# Changing a nanobody's side chains against a fungal peroxiredoxin

The target was a thioredoxin-dependent peroxiredoxin, a peroxide-reducing enzyme, from the fungal group leotiomyceta.

Target sequence, possibly a single domain: MLPKRSPRSEAGVVLFTYPKASTPGCTTQVCLFRDSYEPLTATGLAIHGLSADSTKANTTFKEKKELPYPLLCDPQRTLIGAIGLKKAPSGTQRGVFVVNKEGKILAAEPGGPAATVEVVKKLVEELSKGEAEGAKE

Starting nanobody (VHH) sequence: EVQLQESGGGLVQAGGSLRLSCAASGRTFSTYLMGWFRQAPGKEREFVAEIYPGVDYSYYADSVKGRFTISRDNAKNTVYLQMNSLKPEDTAVYYCAATDLAGPYRFYWGQGTQVTVSS

Structure prediction before any mutation:
Amino acid sequence: MLPKRSPRSEAGVVLFTYPKASTPGCTTQVCLFRDSYEPLTATGLAIHGLSADSTKANTTFKEKKELPYPLLCDPQRTLIGAIGLKKAPSGTQRGVFVVNKEGKILAAEPGGPAATVEVVKKLVEELSKGEAEGAKE
Amino acid sequence: EVQLQESGGGLVQAGGSLRLSCAASGRTFSTYLMGWFRQAPGKEREFVAEIYPGVDYSYYADSVKGRFTISRDNAKNTVYLQMNSLKPEDTAVYYCAATDLAGPYRFYWGQGTQVTVSS
């Protein structure tokens, strides 16, 4: 009956980026993350969307699509630029960035709507395997 | 040369409050992920809180949610930790940390400031 491992030891933050709220590709992406939300957060990863949209636009987007996770507003693209997903000369590259609580970057890559979700799914599978192996100790 | 210097620690009664500061020098950290960690005697260093650049987002350890607030002032190149409703379990050395999300992975640490919460 003893717990073998805490999911929090693998906890971290997922930031997926999208060019513009309420457009078709971005809608596909946020709904894929929504529809996979439970398994994607099973290891304690905190999922966030990230775009340069206004607070109003992202709030409307989150409410209309009933998203269970926040949409962060980065109108100056400060965070988007810091994680390498800024587009030249202007704009936001669709992608995904994952960092754990120890500050280690687990993923940082551009991709289409489904690809960004698949990156996180693979990380969760890897974290779950380590979690199960640690439980045997 | 990059340096982080914590201040504001001290002795406080349970239920009290303290505000920690972390001043950065040598460069501007406005695009860095900034955070606080703590280490109690005989325990491993543990995550407390972090604040992301450019967005209104902070992330907290469950043990401090609702009691602690992290904030930053980019003009002063300083990050803060407001600690309310302090408990004896919060007694630890508190460390400021910074990491560059865009560049090579680097983690900068302060020297730490002692917080002691008496029952």
């Amino acid at each position: 009956m003893l717990p073998k491992r805490s999911p929090r030891s693998e906890a971290g933050v997922v930031l997926f980026t999208y060019p513009k709220a309420s457009t078709p590709g971005c809608t596909t992406q946020v709904c894929l993350f929504r529809d996979s939300y439970e398994p994607l957060t099973a290891t304690g990863l905190a999922i966030h969307g990230l775009s340069a949209d206004s607070t109003k636009a992202n709030t409307t987007f989150k409410e209309k699509k009933e998203l269970p996770y926040p949409l962060l507003c980065d109108p100056q693209r400060t965070l988007i630029g810091a994680i390498g997903l800024k587009k030249a000369p202007s704009g936001t590259q669709r992608g995904v960035f994952v960092v754990n609580k120890e500050g280690k970057i687990l993923a940082a890559e551009p991709g289409g709507p489904a690809a960004t979700v698949e990156v996180v799914k693979k990380l969760v599978e890897e974290l779950s395997k380590g979690e199960a192996e640690g439980a045997k100790e | 040369e990059v340096q982080l210097q914590e201040s504001g620690g001290g002795l406080v009664q349970a239920g009290g409050s303290l505000r920690l500061s972390c001043a950065a020098s040598g460069r501007t950290f406005s695009t860095y992920l900034m955070g606080w960690f703590r280490q109690a005697p005989g325990k491993e260093r543990e995550f407390v809180a972090e604040i992301y650049p450019g967005v209104d987002y902070s992330y907290y350890a469950d043990s401090v949610k609702g009691r602690f607030t992290i904030s930053r002032d980019n003009a002063k190149n300083t990050v803060y930790l407001q600690m309310n409703s302090l408990k004896p379990e919060d007694t630890a050395v508190y460390y400021c940390a910074a990491t560059d999300l865009a560049g090579p992975y680097r983690f900068y640490w302060g020297q730490g400031t002692q917080v002691t919460v008496s029952s």

The target's site combined hydrophobic strand residues (Val13, Leu15, Leu72, Phe97, Val99) and helix residues (Leu79, Ala82, Ile83) with polar His48, Asp74 and the Lys101–Gly103 loop. Numbering is sequential along each chain and follows no antibody scheme.

Nothing was measured in a lab: every structure and outcome was a computed prediction. In each round, a script made replacements in the best binder so far, called the reference.

## Round 1: Gly54→Ile

Gly54, in the binder's CDR2 loop, grazed the target's Cys73, Asp74, Thr78 and Leu79. The predicted binding outcome for Gly54→Ile, compared with the reference, was a large loss. No reliable pose emerged, perhaps because a branched side chain crowded this turn.

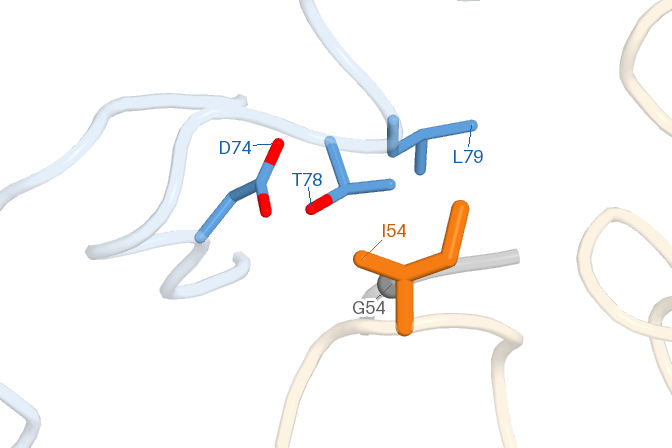
Gly54→Ile beside target Asp74, Thr78 and Leu79, with the old residue gray, the new one orange and the target's residues blue. Dashes in these pictures mark polar contacts in a single prediction; some don't hold up in repeat predictions, and the text doesn't count them.

## Round 2: Ser30→Lys and Tyr52→Arg

Ser30 in CDR1 brushed target Thr78, while Tyr52 in CDR2 lay against target Val13, Leu15 and Leu79. After both replacements, the binder was predicted to hold on far more loosely than the reference. Its placement was uncertain. Burying a charge among hydrophobic residues is costly, so arginine was the likelier cause, though it was not tested alone.

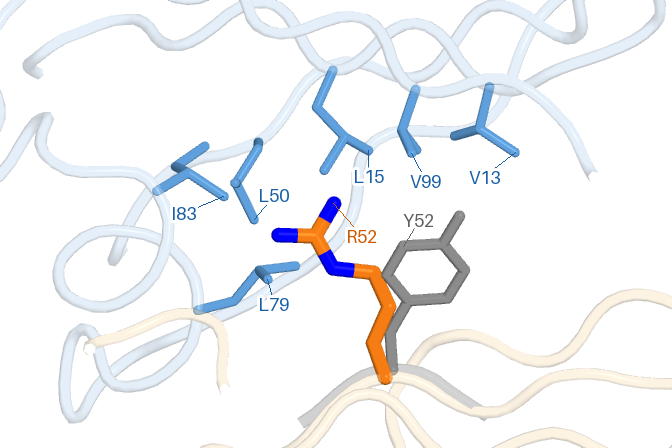
Tyr52→Arg overlaid on the reference pose, among target Val13, Leu15, Leu79 and Val99.

## Round 3: Leu101→Tyr and Tyr105→Phe

In CDR3, Leu101 nestled against target Ala82, Ile83 and Phe97. Binder Tyr105 touched target Gly103 and Lys104 and hydrogen-bonded to the Glu102 backbone. The sequence containing both replacements was modelled as binding far more loosely, with no dependable pose. Tyrosine may have overfilled leucine's space, and phenylalanine lacks a hydrogen-bonding hydroxyl, but the effects could not be separated.

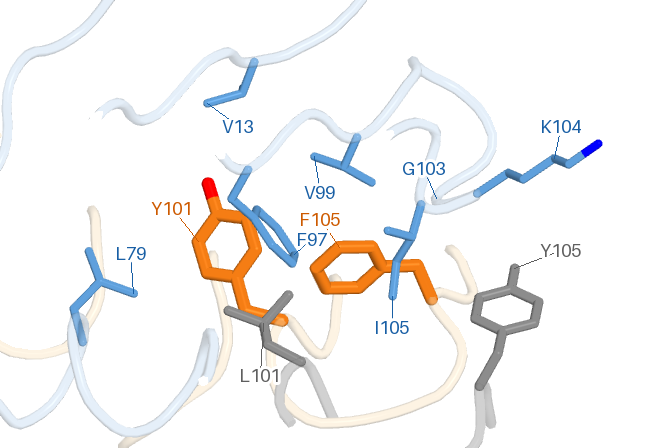
Leu101→Tyr and Tyr105→Phe near target Phe97, Val99, Gly103 and Lys104.

## Round 4: Glu50→Asp and Gly54→Pro

Both CDR2 residues made only light contact, Glu50 with target Val13 and Gly54 around target Asp74 and Leu79. With these replacements, the predicted hold loosened sharply. No clear pose remained. Proline may have restricted the loop's backbone, and the shorter reach of aspartate could also have mattered.

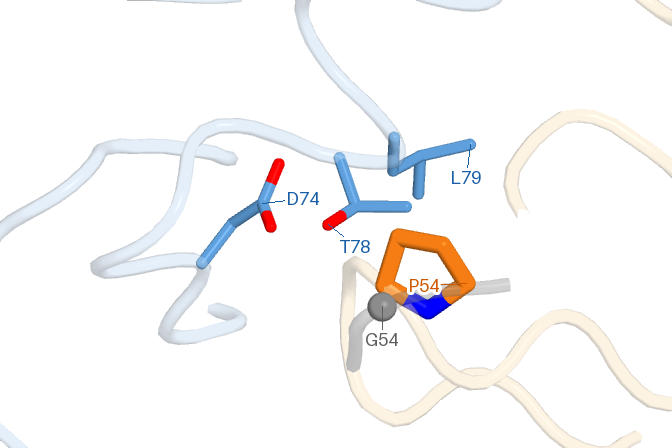
Gly54→Pro overlaid on the reference pose, beside target Asp74, Thr78 and Leu79.

## Round 5: Tyr57→Leu and Ala102→Tyr

Tyr57 in CDR2 rested on target His48 and Leu72 and hydrogen-bonded to the histidine. Ala102 in CDR3 sat against target Ala82, their backbones sharing a hydrogen bond. For this pair, the computed outcome was a large loss of binding. The binder could not be placed reliably. A bulky ring may have pushed those backbones apart, although either replacement could have contributed.

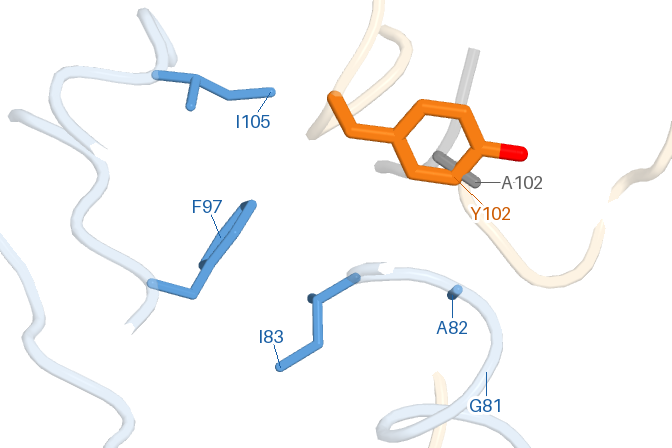
Ala102→Tyr near target Gly81, Ala82, Ile83 and Phe97.

## Round 6: Tyr57→His and Ala102→Ser

The same binder positions changed again, Tyr57 facing target His48 and Leu72, and Ala102 facing target Ala82. Afterwards, the binder was expected to grip far more loosely than the reference. Its contacts were unresolved. Both new side chains were more polar, which may have weakened hydrophobic packing.

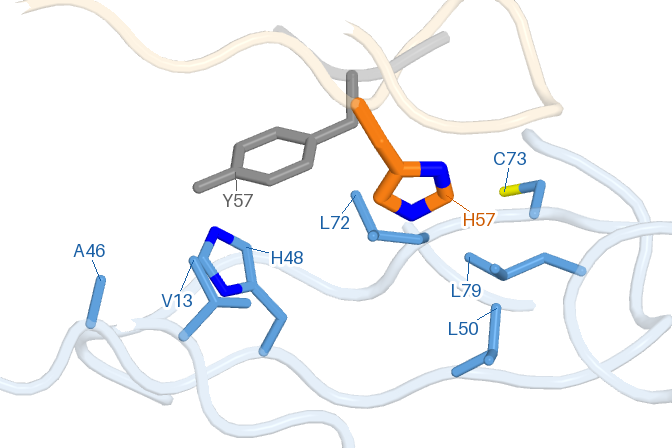
Tyr57→His overlaid on the reference pose, near target Ala46, His48 and Leu72.

## Round 7: Pro53→Trp

Pro53 in CDR2 leaned on target Leu79. The sequence containing Pro53→Trp bound far more loosely in the prediction and lacked a trustworthy pose. Compact, rigid proline probably shaped the turn and fitted a space too small for tryptophan.

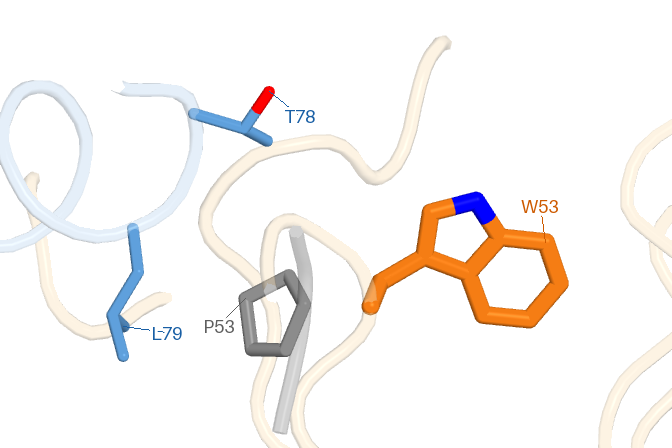
Pro53→Trp overlaid on the reference pose, beside target Thr78 and Leu79.

## Round 8: Gly54→Asn

Binder Gly54 skimmed target Cys73, Asp74, Thr78 and Leu79. With asparagine there, the modelled hold loosened greatly, and the pose became uncertain. Polar and hydrophobic replacements had now fared alike, suggesting a need for glycine's small size or backbone freedom.

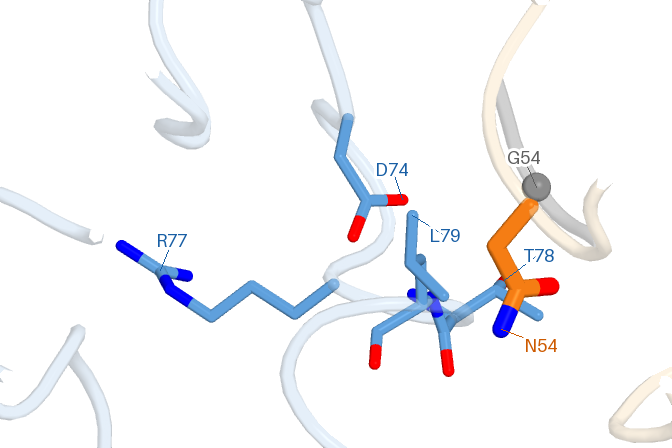
Gly54→Asn overlaid on the reference pose, near target Asp74, Arg77, Thr78 and Leu79.

## Round 9: Tyr57→Gln

This time binder Tyr57, the partner of target His48 and Leu72, changed alone. Against the reference, the predicted result was a large loss of binding. No convincing pose emerged. Glutamine can form hydrogen bonds, so the missing ingredient may have been nonpolar surface against target Leu72.

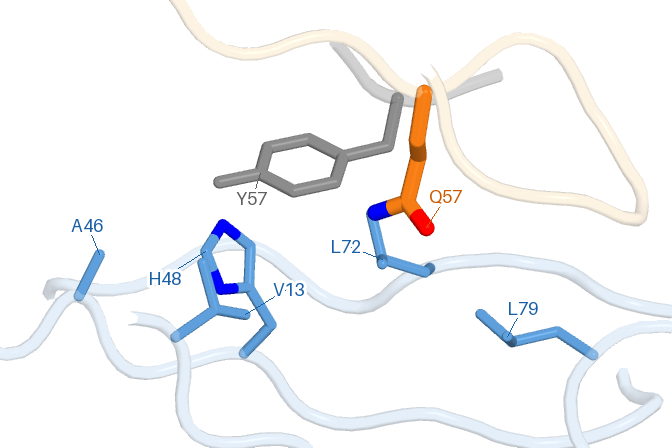
Tyr57→Gln overlaid on the reference pose, near target Val13, His48 and Leu72.

## Round 10: Tyr52→Ile

The ring of binder Tyr52 covered target Val13, Leu15 and Leu79. After Tyr52→Ile, the binder was predicted to hold on far more loosely, so the starting design remained the reference. The new contacts could not be established, but hydrophobicity alone seemed insufficient without the ring's reach and shape.

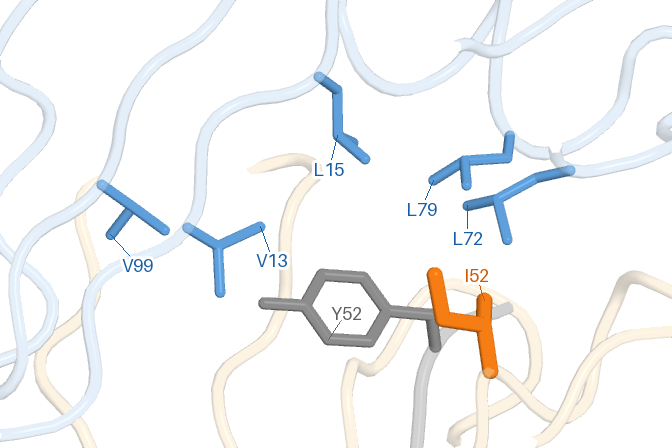
Tyr52→Ile among target Val13, Leu15, Leu72, Leu79 and Val99.

## Round 11: Thr99→Asn

Thr99 in CDR3 had no consistent contact with the target. The sequence containing Thr99→Asn was predicted to bind more tightly and became the reference. Asn99 hydrogen-bonded to the backbone of target Gly103. Its amide extends farther than threonine's hydroxyl, which probably brought the target loop within reach.

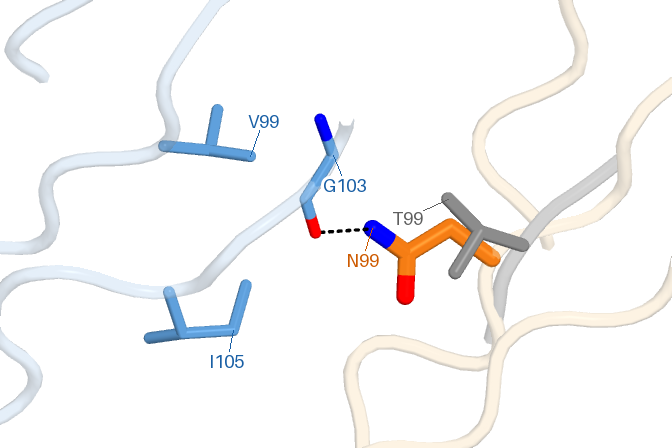
Thr99→Asn near target Val99, Gly103 and Ile105.

## Round 12: Tyr52→Gly and Phe107→Leu

In the new reference, binder Tyr52 met target Val13 and Leu79, and Phe107 in CDR3 lay over target Gly103. With both rings replaced, the computed hold loosened drastically. The pose was unreliable. Glycine probably left the hydrophobic patch uncovered, though leucine's share of the loss was unknown.

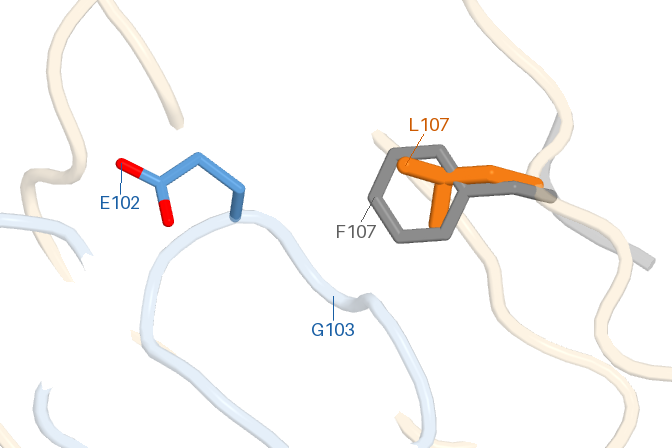
Phe107→Leu overlaid on the reference pose, beside target Glu102 and Gly103.

## Round 13: Tyr105→Lys

The binder's Tyr105 now rested against the target's Ile105. The predicted binding outcome for Tyr105→Lys was a gain, and the replacement was carried forward alongside Asn99. Lys105 made no lasting target contact, so the contacts did not explain the improvement, although the ring was evidently dispensable.

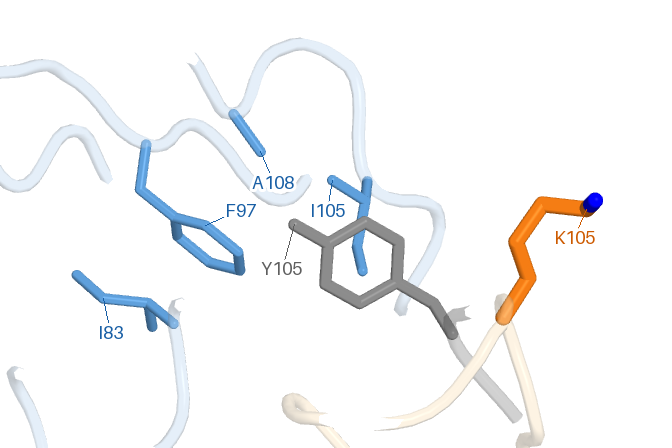
Binder Tyr105→Lys near target Ile83, Phe97, Ile105 and Ala108.

## Round 14: Tyr52→Met

Binder Tyr52 still bridged target Val13 and Leu79. After Tyr52→Met, the modelled grip was far looser than the reference's. Methionine kept only the Leu79 contact. Elsewhere, binder Tyr57 lost its hydrogen bond to target His48, while binder Tyr59 gained contact with target Lys101. The ring at position 52 may therefore have both filled the patch and positioned its CDR2 neighbours.

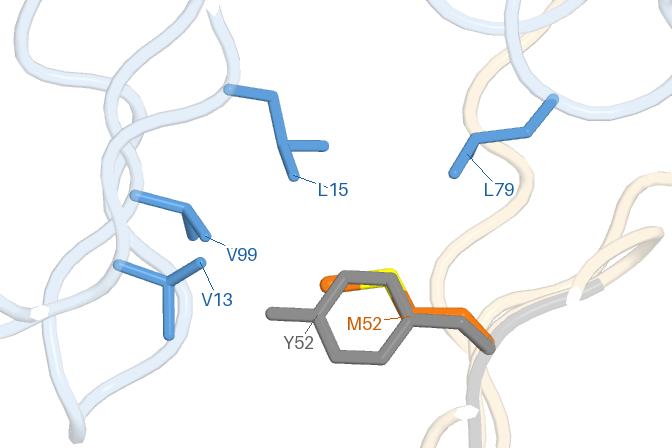
Tyr52→Met among target Val13, Leu15, Leu79 and Val99.

## Round 15: Tyr57→Leu and Arg106→Tyr

Binder Tyr57 touched target Leu72 and hydrogen-bonded to His48, whereas Arg106 in CDR3 had no regular target partner. The sequence containing both replacements was computed to bind more tightly and became the reference.

Leu57 kept the packing against target His48 and Leu72 without the hydrogen bond. Binder Tyr59 now bonded to His48 instead and gained contact with target Val13. Binder Tyr106 found no steady partner, and Ala102 lost its backbone bond to target Ala82.

Leucine may have preserved hydrophobic contact while making room for Tyr59, but neither replacement could be credited alone. Its acceptance here pointed toward Ala102→Tyr as the problem in round 5, though the surrounding sequence differed.

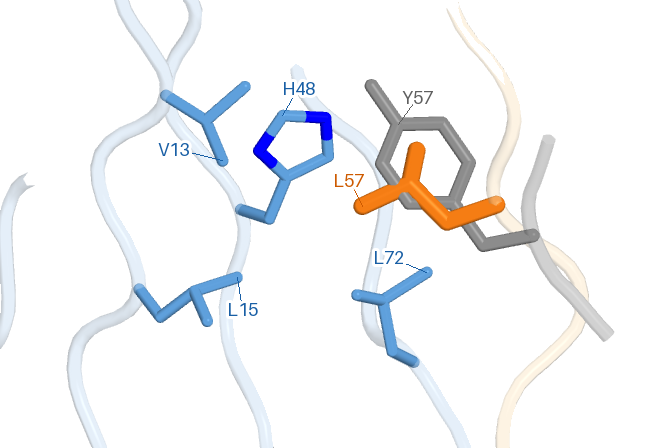
Tyr57→Leu near target Val13, Leu15, His48 and Leu72.

## Round 16: Leu57→Ile and Tyr59→Ser

Binder Leu57 touched target His48 and Leu72, while Tyr59 in CDR2 spanned target Val13, Ala46 and His48, hydrogen-bonding to the last. With these replacements, the predicted hold loosened steeply, and the reference was kept. No firm pose emerged. Serine was probably too short to replace tyrosine's contacts, and isoleucine's different branching may have added to the cost.

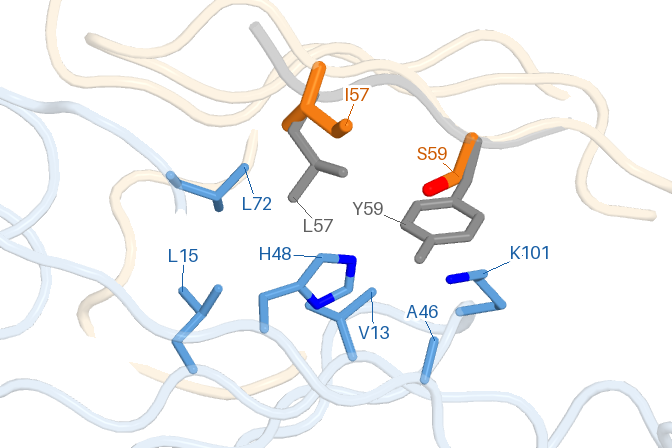
Leu57→Ile and Tyr59→Ser overlaid on the reference pose, near target Val13, Ala46, His48 and Leu72.

## What this target wants from a binder

The best design, from round 15, carried Tyr57→Leu, Thr99→Asn, Tyr105→Lys and Arg106→Tyr. Its interface was modelled with confidence, and its predicted binding was far better than the starting design's.

Final sequence: EVQLQESGGGLVQAGGSLRLSCAASGRTFSTYLMGWFRQAPGKEREFVAEIYPGVDLSYYADSVKGRFTISRDNAKNTVYLQMNSLKPEDTAVYYCAANDLAGPKYFYWGQGTQVTVSS

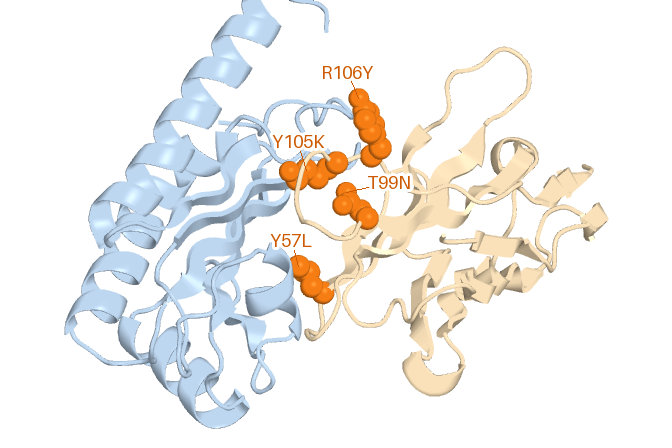
The final complex, with the target pale blue, the binder pale orange and side chains that differ from the start as orange spheres.

The predictions favored a closely fitted CDR2 over the target's hydrophobic patch: aromatic Tyr52 on target Val13, Leu79 and Val99, compact Pro53 and Val55 against target Leu79, and glycine at 54. Binder position 57 suited a side chain with ample nonpolar surface against target Leu72, with tyrosine at 59 supplying the hydrogen bond to target His48.

In CDR3, they favored an amide at 99 reaching the backbone of target Gly103, and lysine over tyrosine at 105. The best design also kept aliphatic Leu101 against target Ala82, Ile83 and Phe97, a small Ala102, and aromatic Phe107 over target Glu102 and Gly103. Target Lys101 lay against the binder's framework Phe47 and formed a salt bridge with its Glu50.

The clearest changes to avoid in the binder, by these predictions, were replacing Tyr52 or Gly54, putting tryptophan at 53 and putting glutamine at 57. Paired replacements also argued, less directly, against enlarging positions 101 and 102 or shrinking 59 and 107.